# Fitting a nanobody to the helical face of an HPt domain

The surface covered by this nanobody was almost entirely helical. It combined exposed leucines and phenylalanines with several acidic side chains, offering both nonpolar patches to cover and carboxylates to pair with. The target was an HPt domain-containing protein from Rhodobacterales.

Target sequence: MNWARVQDLRREVGEDAFSEVVALFLEETESVAQTLRAPSPATPLTPGDLEDLMHFLKGAALNLGFDELARLCQTAEVDARTGTSAEIDITPILNAYDQSKSDLLAGLPRLGAVA

Starting nanobody: QVQLVESGGGMVQPGGSLRLSCAASGFALSDYYNSWVRRAPGKGPEWVSTIIRKSNYTSYADSVKGRFTISRDNAKNTLYLQMNSLKPEDTALYYCATRDDDDGGMPIHWGQGTQVTVSS

Backbone model:
């Protein structure tokens, strides 16, 4: 977790909006994670869809301080874009997401105690 | 000058349909992530749907999957939410939101919202 980035986000959006913005990010990001976890057979993900999803997750990860997730998403985005890998391993990405979300939620109550 | 203006809300009976619009000016919606967010009476904000800036990938909250469809008309610079099979729990103020995808910054632009009321 990059807690300095989380504090920057709080400063950028303002104290009043911070918890709401974090909740909205997590709800949206969780929906993408669930799509990756259980893709619909009726709407299979193309390599282009995967590139865009990895780019989306990278952006969300950078905003929330999920630096390990952002690194993994960057690699997967490049691999999807270039077509140099027939299969991208999503399991490490989902594991990093789950760990980062758990760390964020555990640490958020402590941010109000530190200026 | 960046503006988002929502419209298309109103009162409708359960099972009815509405189409919300969000007209953007001062920037191109297709360069950003575009979302619908709602706030029901007495509740915090709830994410509804997102369309990704460069692909046709769309995502939805579980509570609206199969009933709501997000779309974007780039020529009109307008985001849409088609809402079908409306339920009383869909009653809320609906906002469009757009999120800049630049280096670690996260300005969210919001409209003022449009009210949707689903009741008999």
């Amino acid at each position: 977790m990059n807690w300095a980035r989380v504090q920057d986000l709080r400063r950028e959006v303002g104290e009043d909006a911070f918890s709401e913005v974090v909740a909205l990010f997590l709800e949206e990001t969780e929906s993408v994670a669930q799509t990756l976890r259980a893709p619909s057979p009726a709407t299979p993900l193309t390599p282009g869809d995967l590139e865009d999803l990895m780019h989306f997750l990278k952006g969300a990860a950078l905003n929330l301080g999920f630096d390990e997730l952002a690194r993994l998403c960057q690699t997967a985005e490049v691999d999807a874009r270039t077509g140099t890998s027939a299969e991208i391993d999503i399991t490490p990405i989902l594991n990093a997401y789950d760990q980062s979300k758990s760390d964020l939620l555990a640490g958020l109550p402590r941010l109000g105690a530190v200026a | 000058q960046v503006q988002l203006v929502e419209s298309g809300g109103g009162m409708v009976q359960p099972g009815g349909s509405l189409r919300l619009s969000c007209a953007a000016s001062g920037f191109a919606l297709s360069d950003y992530y575009n979302s619908w967010v709602r706030r029901a009476p007495g509740k915090g904000p709830e994410w509804v749907s997102t369309i990704i800036r460069k692909s046709n990938y769309t995502s939805y909250a579980d509570s609206v999957k199969g009933r709501f469809t997000i779309s974007r008309d780039n020529a009109k610079n307008t985001l849409y939410l088609q809402m079908n099979s409306l339920k009383p729990e869909d009653t809320a103020l609906y906002y469009c939101a757009t999120r800049d995808d630049d280096d670690g910054g996260m300005p969210i632009h919001w409209g003022q919202g449009t009210q949707v009321t689903v009741s008999s």

All structures and binding outcomes described here were computed, and none was measured. Residues are numbered sequentially along each chain, not by an antibody scheme. Swaps always refer to the binder, and each candidate was made from the running best and compared with it.

In the starting model, binder Tyr33 and Ile52 lay against target Phe56, while binder Ser35, Thr50 and Arg99 made polar contacts with target Glu28. These residues belonged to the three variable loops, CDR1 to CDR3. The framework also took part, covering target Leu24 and pairing its Arg39 with target Glu20.

## CDR2 and CDR3 around target Glu28 and Phe56

The first candidate combined Arg53→Ser in CDR2 with Arg99→Ser and Pro107→Arg in CDR3, and its predicted binding was far weaker. Binder Arg99 had formed a salt bridge with target Glu28 and rested on target Phe25, whereas Arg53 had only grazed the target and Pro107 had no consistent partner. The variant could not be placed reliably. Loss of the salt bridge was a plausible cause, though the swaps were not separated.

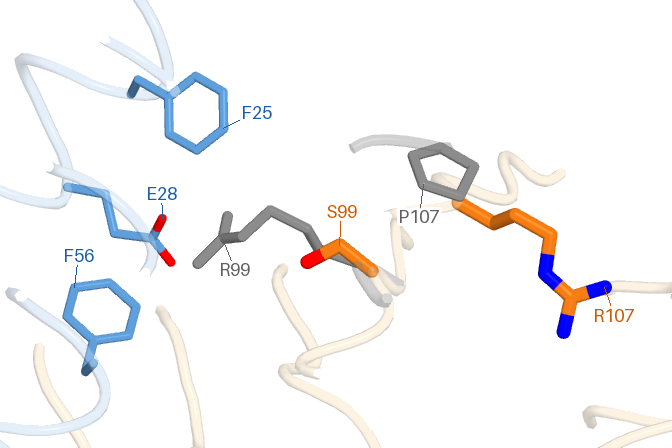
Arg99→Ser and Pro107→Arg, laid onto the earlier pose near target Phe25, Glu28 and Phe56, with old side chains gray, new ones orange and target residues blue. In every panel, a dashed line is a polar contact in that particular model; some don't hold up in repeat predictions, and the text doesn't count them.

Arg99→Phe, made alone, was predicted to be harmful. A phenyl ring might suit the neighboring target Phe25, but it cannot replace arginine's charge against target Glu28. No dependable model of the complex emerged, so the need for that charge remained an inference.

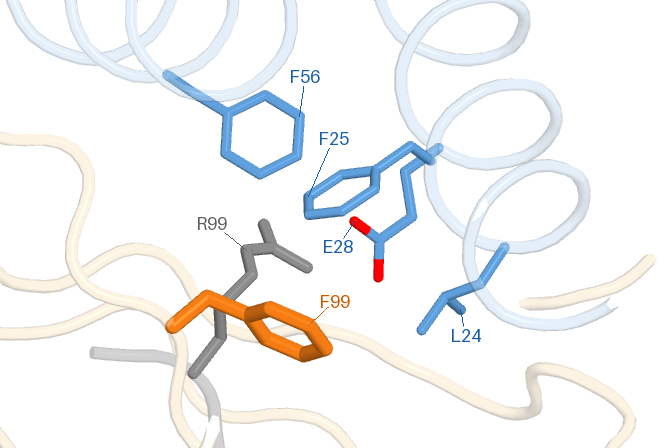
Arg99→Phe beside target Leu24, Phe25, Glu28 and Phe56.

The CDR2 pair Ile52→Asn and Ser59→Leu underperformed in silico. Binder Ile52 had lain against target Asp52 and Phe56, while binder Ser59 had just brushed target Ser31. The new binding geometry was uncertain, but a small polar amide would probably cover a phenyl ring less well than isoleucine did.

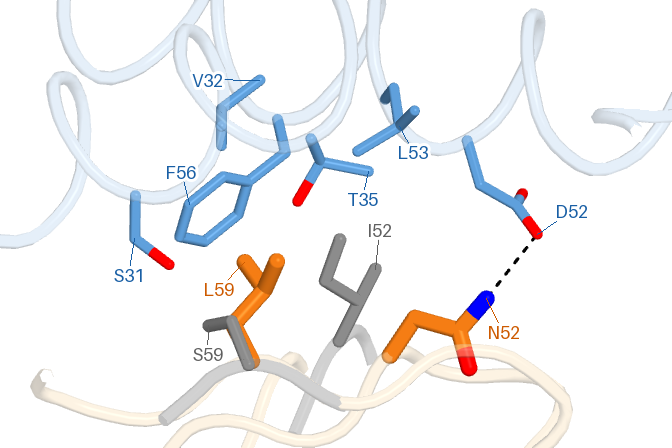
Ser59→Leu and Ile52→Asn with target Ser31, Thr35, Asp52 and Phe56.

Gly104→Tyr in CDR3 left predicted binding about the same. The glycine had made only glancing contact with target Arg5, Glu12 and Asn63, and the tyrosine settled against target Leu62. The starting loop apparently had room for a ring, but the added contact brought no clear benefit and the swap was not kept.

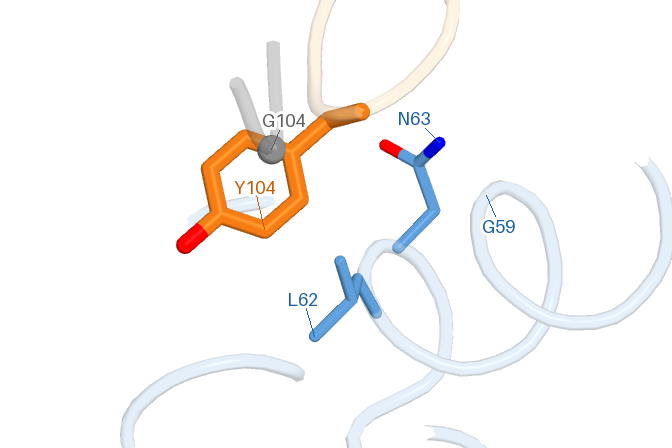
Gly104→Tyr near target Gly59, Leu62 and Asn63.

A candidate carrying Thr50→Ile, Ser55→Tyr and Arg99→Asn came out behind in the prediction. Binder Thr50 had donated a hydrogen bond to target Glu28, the same carboxylate that binder Arg99 paired with, while Ser55 had no regular contact. Isoleucine lacks the hydroxyl and asparagine lacks the charge, so the glutamate may have been left short of partners. The variant's position was too uncertain to check this.

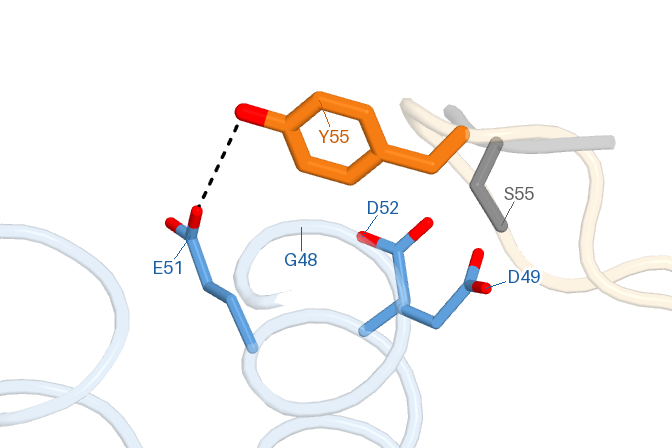
Ser55→Tyr near target Gly48, Asp49, Glu51 and Asp52.

Together, Ile52→Asn and Tyr57→His were expected to reduce affinity sharply. Binder Tyr57 had hydrogen-bonded to target Thr35 and leaned on target Leu53, close to where binder Ile52 covered target Phe56. No trustworthy arrangement was found for the variant. Both swaps made CDR2 less hydrophobic, which probably suited this nonpolar stretch poorly.

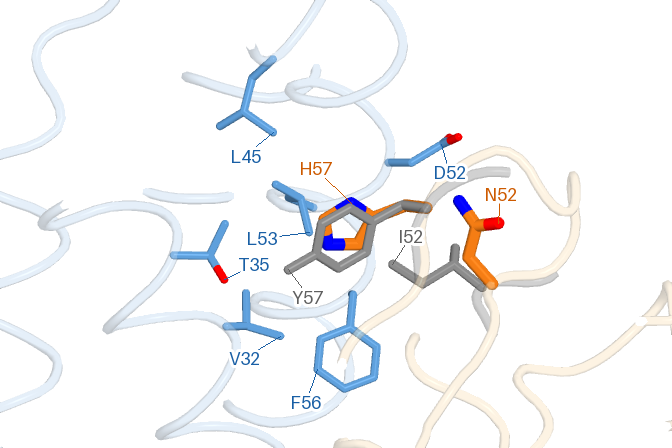
Tyr57→His and Ile52→Asn, laid onto the earlier pose beside target Thr35, Leu45, Leu53 and Phe56.

## CDR1 and CDR3 along the helix bearing target Leu24 and Glu28

With Ser35→His in CDR1, predicted binding was weaker. The serine hydroxyl had been hydrogen-bonded to target Glu28. Histidine can also donate a hydrogen bond, but its ring may have been too bulky among the other side chains around that glutamate. The model gave no reliable placement, and the starting design remained the running best.

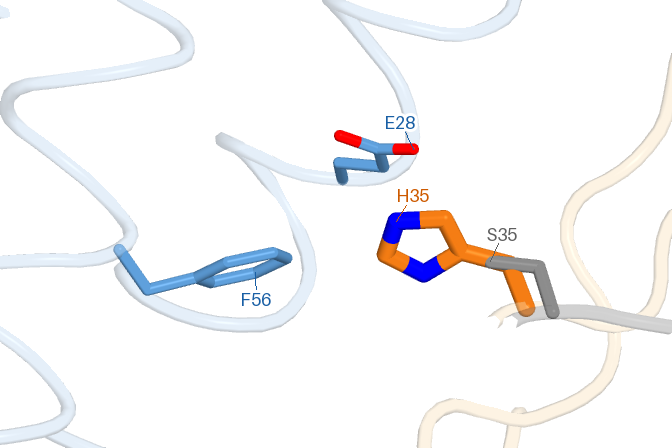
Ser35→His with target Glu28 and Phe56.

Asn56→Gly in CDR2 and Pro107→Phe in CDR3 together outperformed the running best in silico. Position 56 had no lasting contact before or after, but binder Phe107 reached target Leu24, which the proline had not engaged. Elsewhere, binder Gly105 gained a backbone hydrogen bond to target Asn63, binder Asp101 lost a hydrogen bond to target His55, and binder Trp110 no longer touched target Leu24.

An aromatic ring on an exposed leucine was the most visible explanation, although either swap could also have changed the shape of its loop. Both were carried forward.

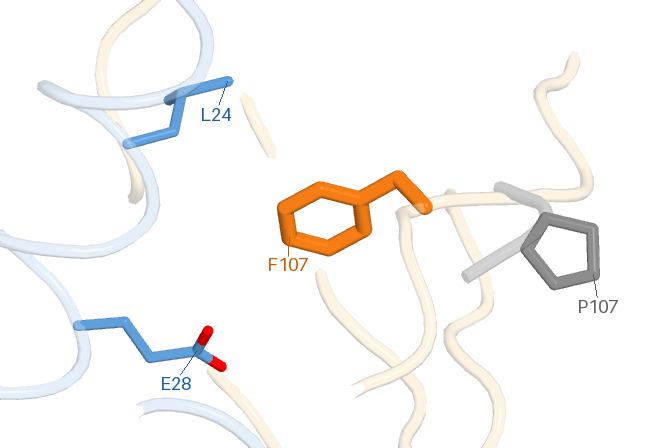
Pro107→Phe near target Leu24 and Glu28, with the old binder laid onto the new pose.

## CDR2 and the target surface from Leu45 to Phe56

The combination of Tyr57→Phe, Gly105→Pro and Ile108→Arg was predicted to be harmless, with no clear gain. Binder Phe57 gave up the hydrogen bond to target Thr35 and the contact with Asp49, but still lay against target Thr35, Leu45 and Leu53. Binder Pro105 lost the backbone bond to target Asn63, binder Met106 left target Leu9, and position 108 had no steady partner either way. The tyrosine hydroxyl thus seemed dispensable. The running best was unchanged.

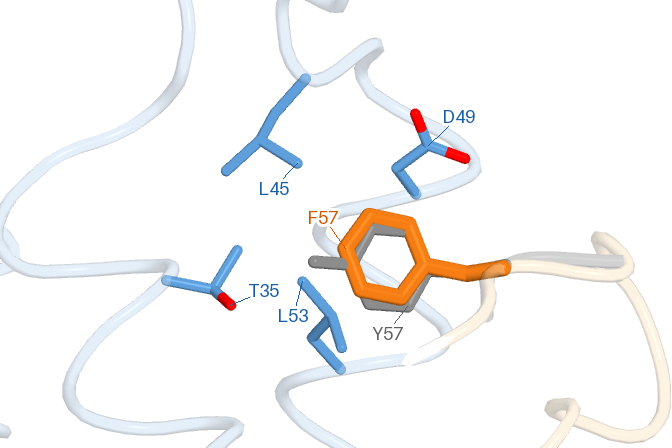
Tyr57→Phe among target Thr35, Leu45, Asp49 and Leu53.

Arg53→Gly, Ser55→Ile and Asp101→Phe, made together, were expected to reduce affinity. In the running best, target Asp52 had a salt bridge from binder Arg53 and hydrogen bonds from binder Ser55. All of these disappeared, although Ile55 touched target Gly48 and Asp52. In CDR3, Phe101 lay against target His55 and Gly59 but lacked the earlier backbone bond to His55. Nonpolar contact was apparently a poor exchange for these polar interactions.

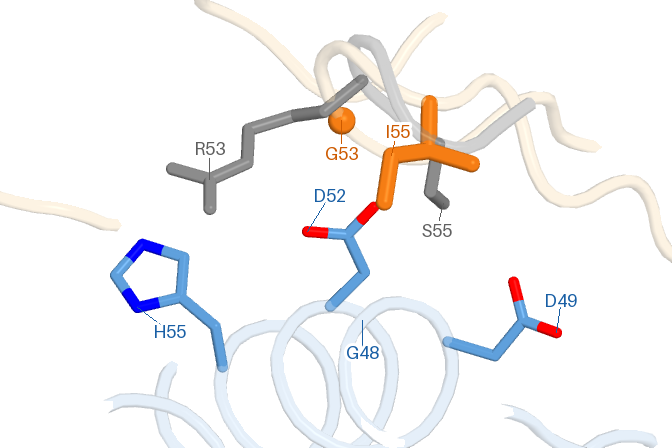
Ser55→Ile and Arg53→Gly with target Gly48, Asp49, Asp52 and His55.

A candidate carrying Arg53→Ser, Tyr57→Met and Asp101→Val came out ahead in the prediction. Binder Ser53 replaced the salt bridge to target Asp52 with a hydrogen bond and close contact, while binder Ile52 lost its contact with that aspartate. Binder Met57 lay on target Asp49 and Leu53, and binder Val101 preserved the backbone bond to target His55.

Flexible, nonpolar methionine plausibly suited the leucine, and serine, unlike glycine, still offered the aspartate a side-chain donor. The contacts did not single out any swap as the cause, and all three entered the running best.

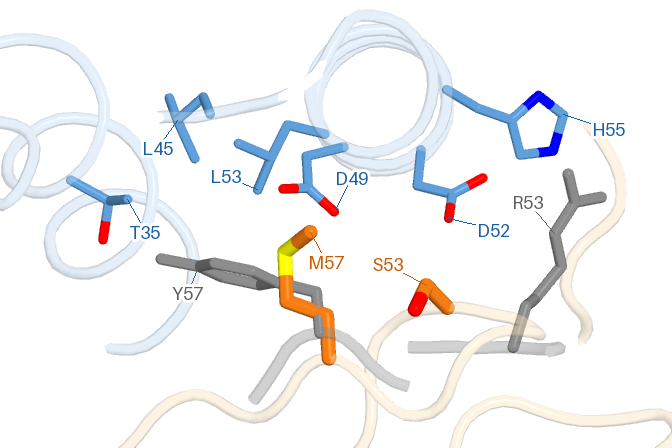
Tyr57→Met and Arg53→Ser near target Thr35, Asp49, Asp52 and Leu53.

Ile52→Tyr, made alone, was predicted to be helpful. The isoleucine had touched target Phe56. Tyrosine kept that contact, extended to target Leu53 and hydrogen-bonded to target Glu28. Nearby, the backbones of binder Lys54 and Ser55 gained hydrogen bonds to target Asp52. Some contacts were given up, including a hydrogen bond from binder Trp47 to target Glu28 and the contact of binder Arg99 with target Phe25.

Tyrosine seemed to match both features of this site, with a ring for the hydrophobic patch and a hydroxyl for the carboxylate beside it. The swap was carried forward.

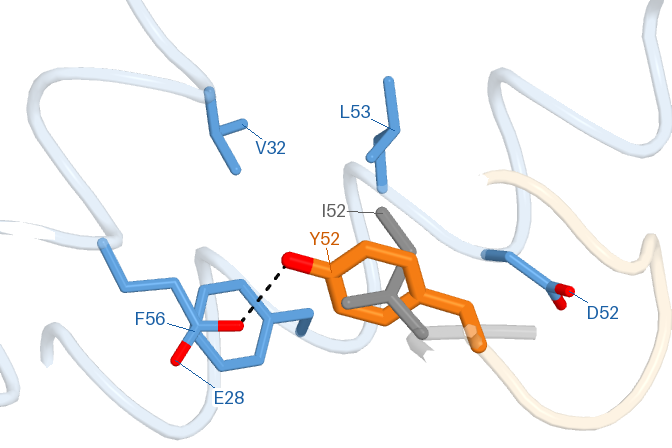
Ile52→Tyr among target Glu28, Val32, Asp52, Leu53 and Phe56.

## The flanks at target Ser31 and Asn63

Predicted binding was weaker with Met57→Trp, Ser59→His and Asp103→His. Binder Trp57 covered the same target residues as methionine had in the running best: Leu45, Asp49 and Leu53. Binder His59 added hydrogen bonds and close contact at target Ser31 and Val32, and position 103 kept its backbone bond to target Asn63. However, binder Tyr52 lost touch with target Leu53. The larger CDR2 side chains may have crowded the tyrosine, though the contacts explained the result only in part.

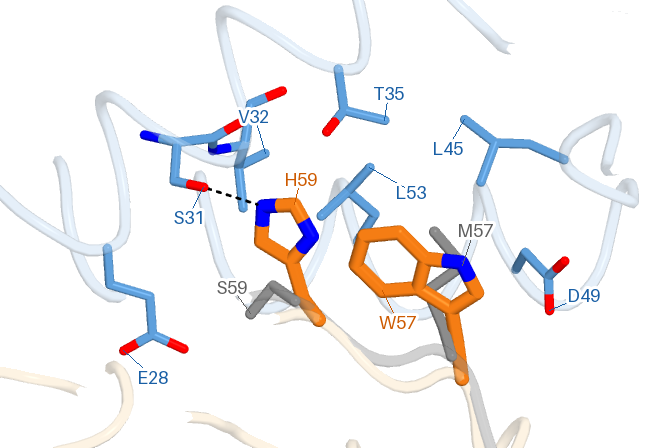
Met57→Trp and Ser59→His with target Ser31, Val32, Leu45, Asp49 and Leu53.

The single swap Gly104→Gln underperformed by a wide margin in silico. The glycine had sat lightly against target Phe25, Phe56, Gly59, Ala60 and Asn63. Glutamine made a backbone hydrogen bond to target Asn63, but binder Asp103 and Met106 both lost their contacts with that residue, and binder Arg99 came to lie against target Phe56.

Tyrosine had been tolerated here in the starting design, so size alone was an inadequate explanation. The glycine had different neighbors by this stage, and the loop may have adopted a position with less room for a side chain.

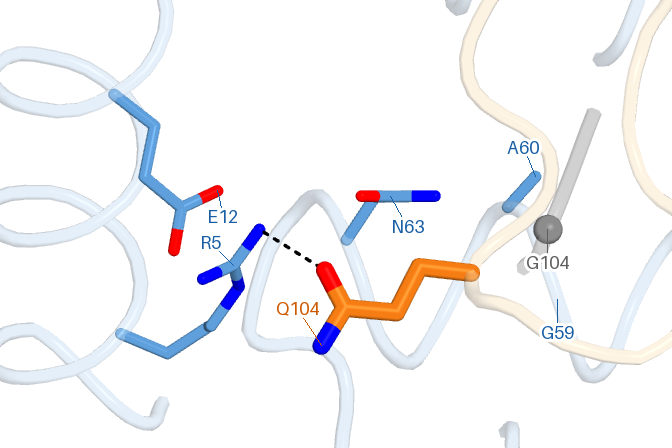
Gly104→Gln near target Arg5, Glu12, Gly59, Ala60 and Asn63.

Ser59→Arg came out level in the prediction. Where serine had scarcely reached the target, arginine hydrogen-bonded to target Ser31 and Thr35 and lay against Val32. Meanwhile, binder Tyr52 lost target Leu53, and binder Lys54 and Ser55 each lost an interaction with target Asp52. The gains and losses plausibly cancelled, and the serine was retained.

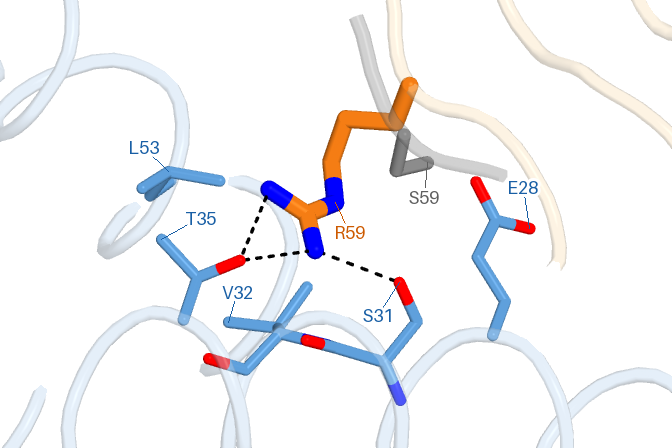
Ser59→Arg beside target Glu28, Ser31, Val32, Thr35 and Leu53.

## The target's acidic residues and the patch between them

Lys54→Arg, Arg99→Lys and Asp103→Asn were together predicted to be harmful. Binder Arg54 added salt bridges to target Glu51, Asp52 and Glu77, Lys99 still paired with target Glu28, and Asn103 kept the backbone bond to target Asn63. Binder Trp47 even regained a hydrogen bond to target Glu28. These contacts did not explain the outcome: conservative swaps and extra salt bridges were no guarantee of a better prediction.

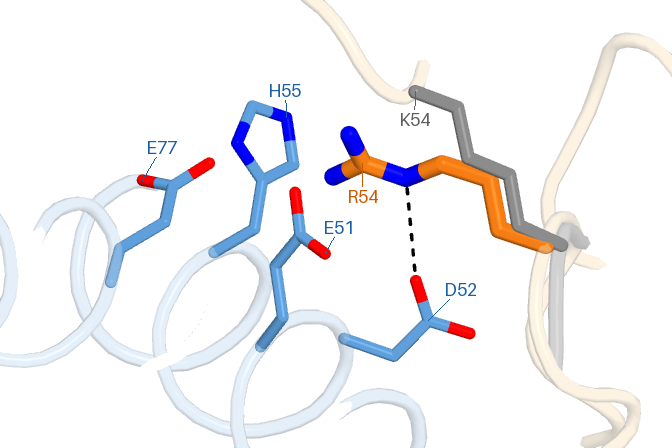
Lys54→Arg with target Glu51, Asp52, His55 and Glu77.

The combination of Tyr33→Trp, Tyr52→Asn and Asp102→Arg fell far behind in the prediction. Both binder tyrosines had rested on target Phe56, and Tyr52 had also engaged target Glu28 and Leu53. Binder Asp102 had only skimmed target His55. The variant could not be positioned with confidence. Disturbing the aromatic cover of Phe56 was a likely cause, consistent with the earlier candidates that carried Asn52, although that swap was never tested alone.

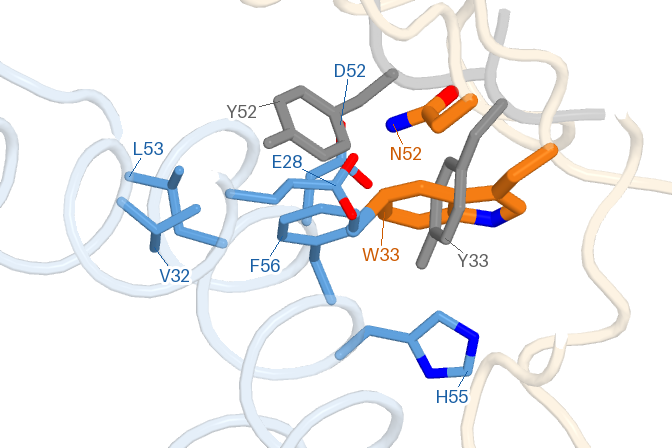
Tyr52→Asn and Tyr33→Trp near target Glu28, Leu53, His55 and Phe56.

A candidate with Ser30→Lys, Met57→Gly and Arg99→Ser was expected to have reduced affinity. Position 30 in CDR1 had no stable contact in either form. Binder Gly57 no longer covered target Leu45, Asp49 and Leu53, and Ser99 lost the salt bridge to target Glu28. Contacts with target Asp52 and Asn63 also thinned. New ones, from binder Asp102 to target His55 and from binder Met106 to target Val13, apparently could not compensate, and the running best stood.

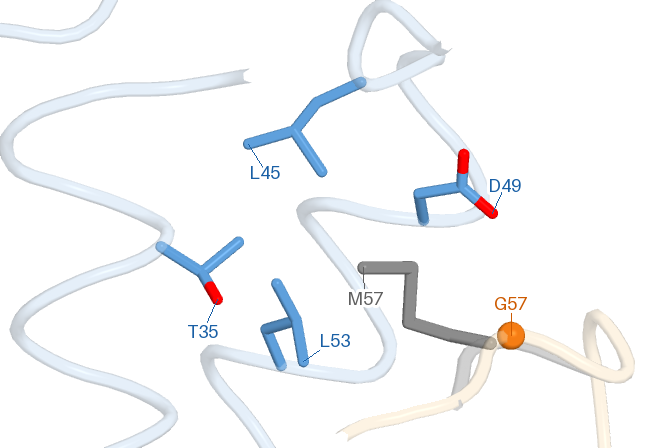
Met57→Gly beside target Thr35, Leu45, Asp49 and Leu53.

## The whole interface

The best design overall was the candidate that introduced Ile52→Tyr, which also carried Arg53→Ser, Asn56→Gly, Tyr57→Met, Asp101→Val and Pro107→Phe. Its predicted binding was far stronger than that of the start, and its interface was modelled with confidence.

Final nanobody: QVQLVESGGGMVQPGGSLRLSCAASGFALSDYYNSWVRRAPGKGPEWVSTIYSKSGMTSYADSVKGRFTISRDNAKNTLYLQMNSLKPEDTALYYCATRDVDDGGMFIHWGQGTQVTVSS

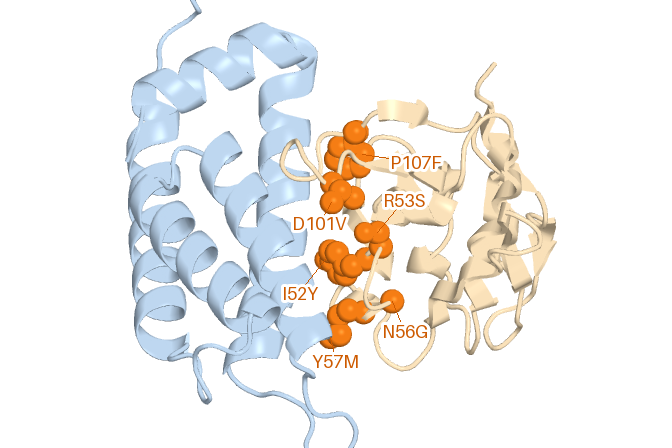
The final complex, with the target pale blue, the binder pale orange and the side chains that differ from the start shown as orange spheres.

The predictions favored a binder that surrounded target Glu28 with polar partners while covering the hydrophobic surface beside it. Binder Arg99 supplied the positive charge, Thr50 and Tyr52 supplied hydroxyls, and the rings of Tyr33 and Tyr52 covered target Phe56. Tyrosine at position 52 had the most direct support, as the only gain traced to a single swap.

Around that center, the favored design placed nonpolar side chains on nonpolar patches: binder Met57 on target Leu45 and Leu53, binder Phe107 on target Leu24, and binder Met106 on target Leu9 and Phe25. Binder Lys54 and Ser55 hydrogen-bonded to target Asp52, and the CDR3 backbone at positions 101 and 103 bonded to target His55 and Asn63. Framework Arg39, Pro45 and Trp47 lined the target helix from Glu20 to Ser31, but were never varied.

The predictions argued against phenylalanine at binder position 99, histidine at 35 and, in the final loop, glutamine at 104. With less certainty, because the swaps came in groups, they also disfavored the other replacements tried for Arg99, asparagine at 52, glycine or histidine at 57, and stripping target Asp52 of its polar partners. Larger side chains at binder position 59 brought no predicted gain, even when they added contacts, so the models favored keeping that position small and leaving the fit of Tyr52 undisturbed.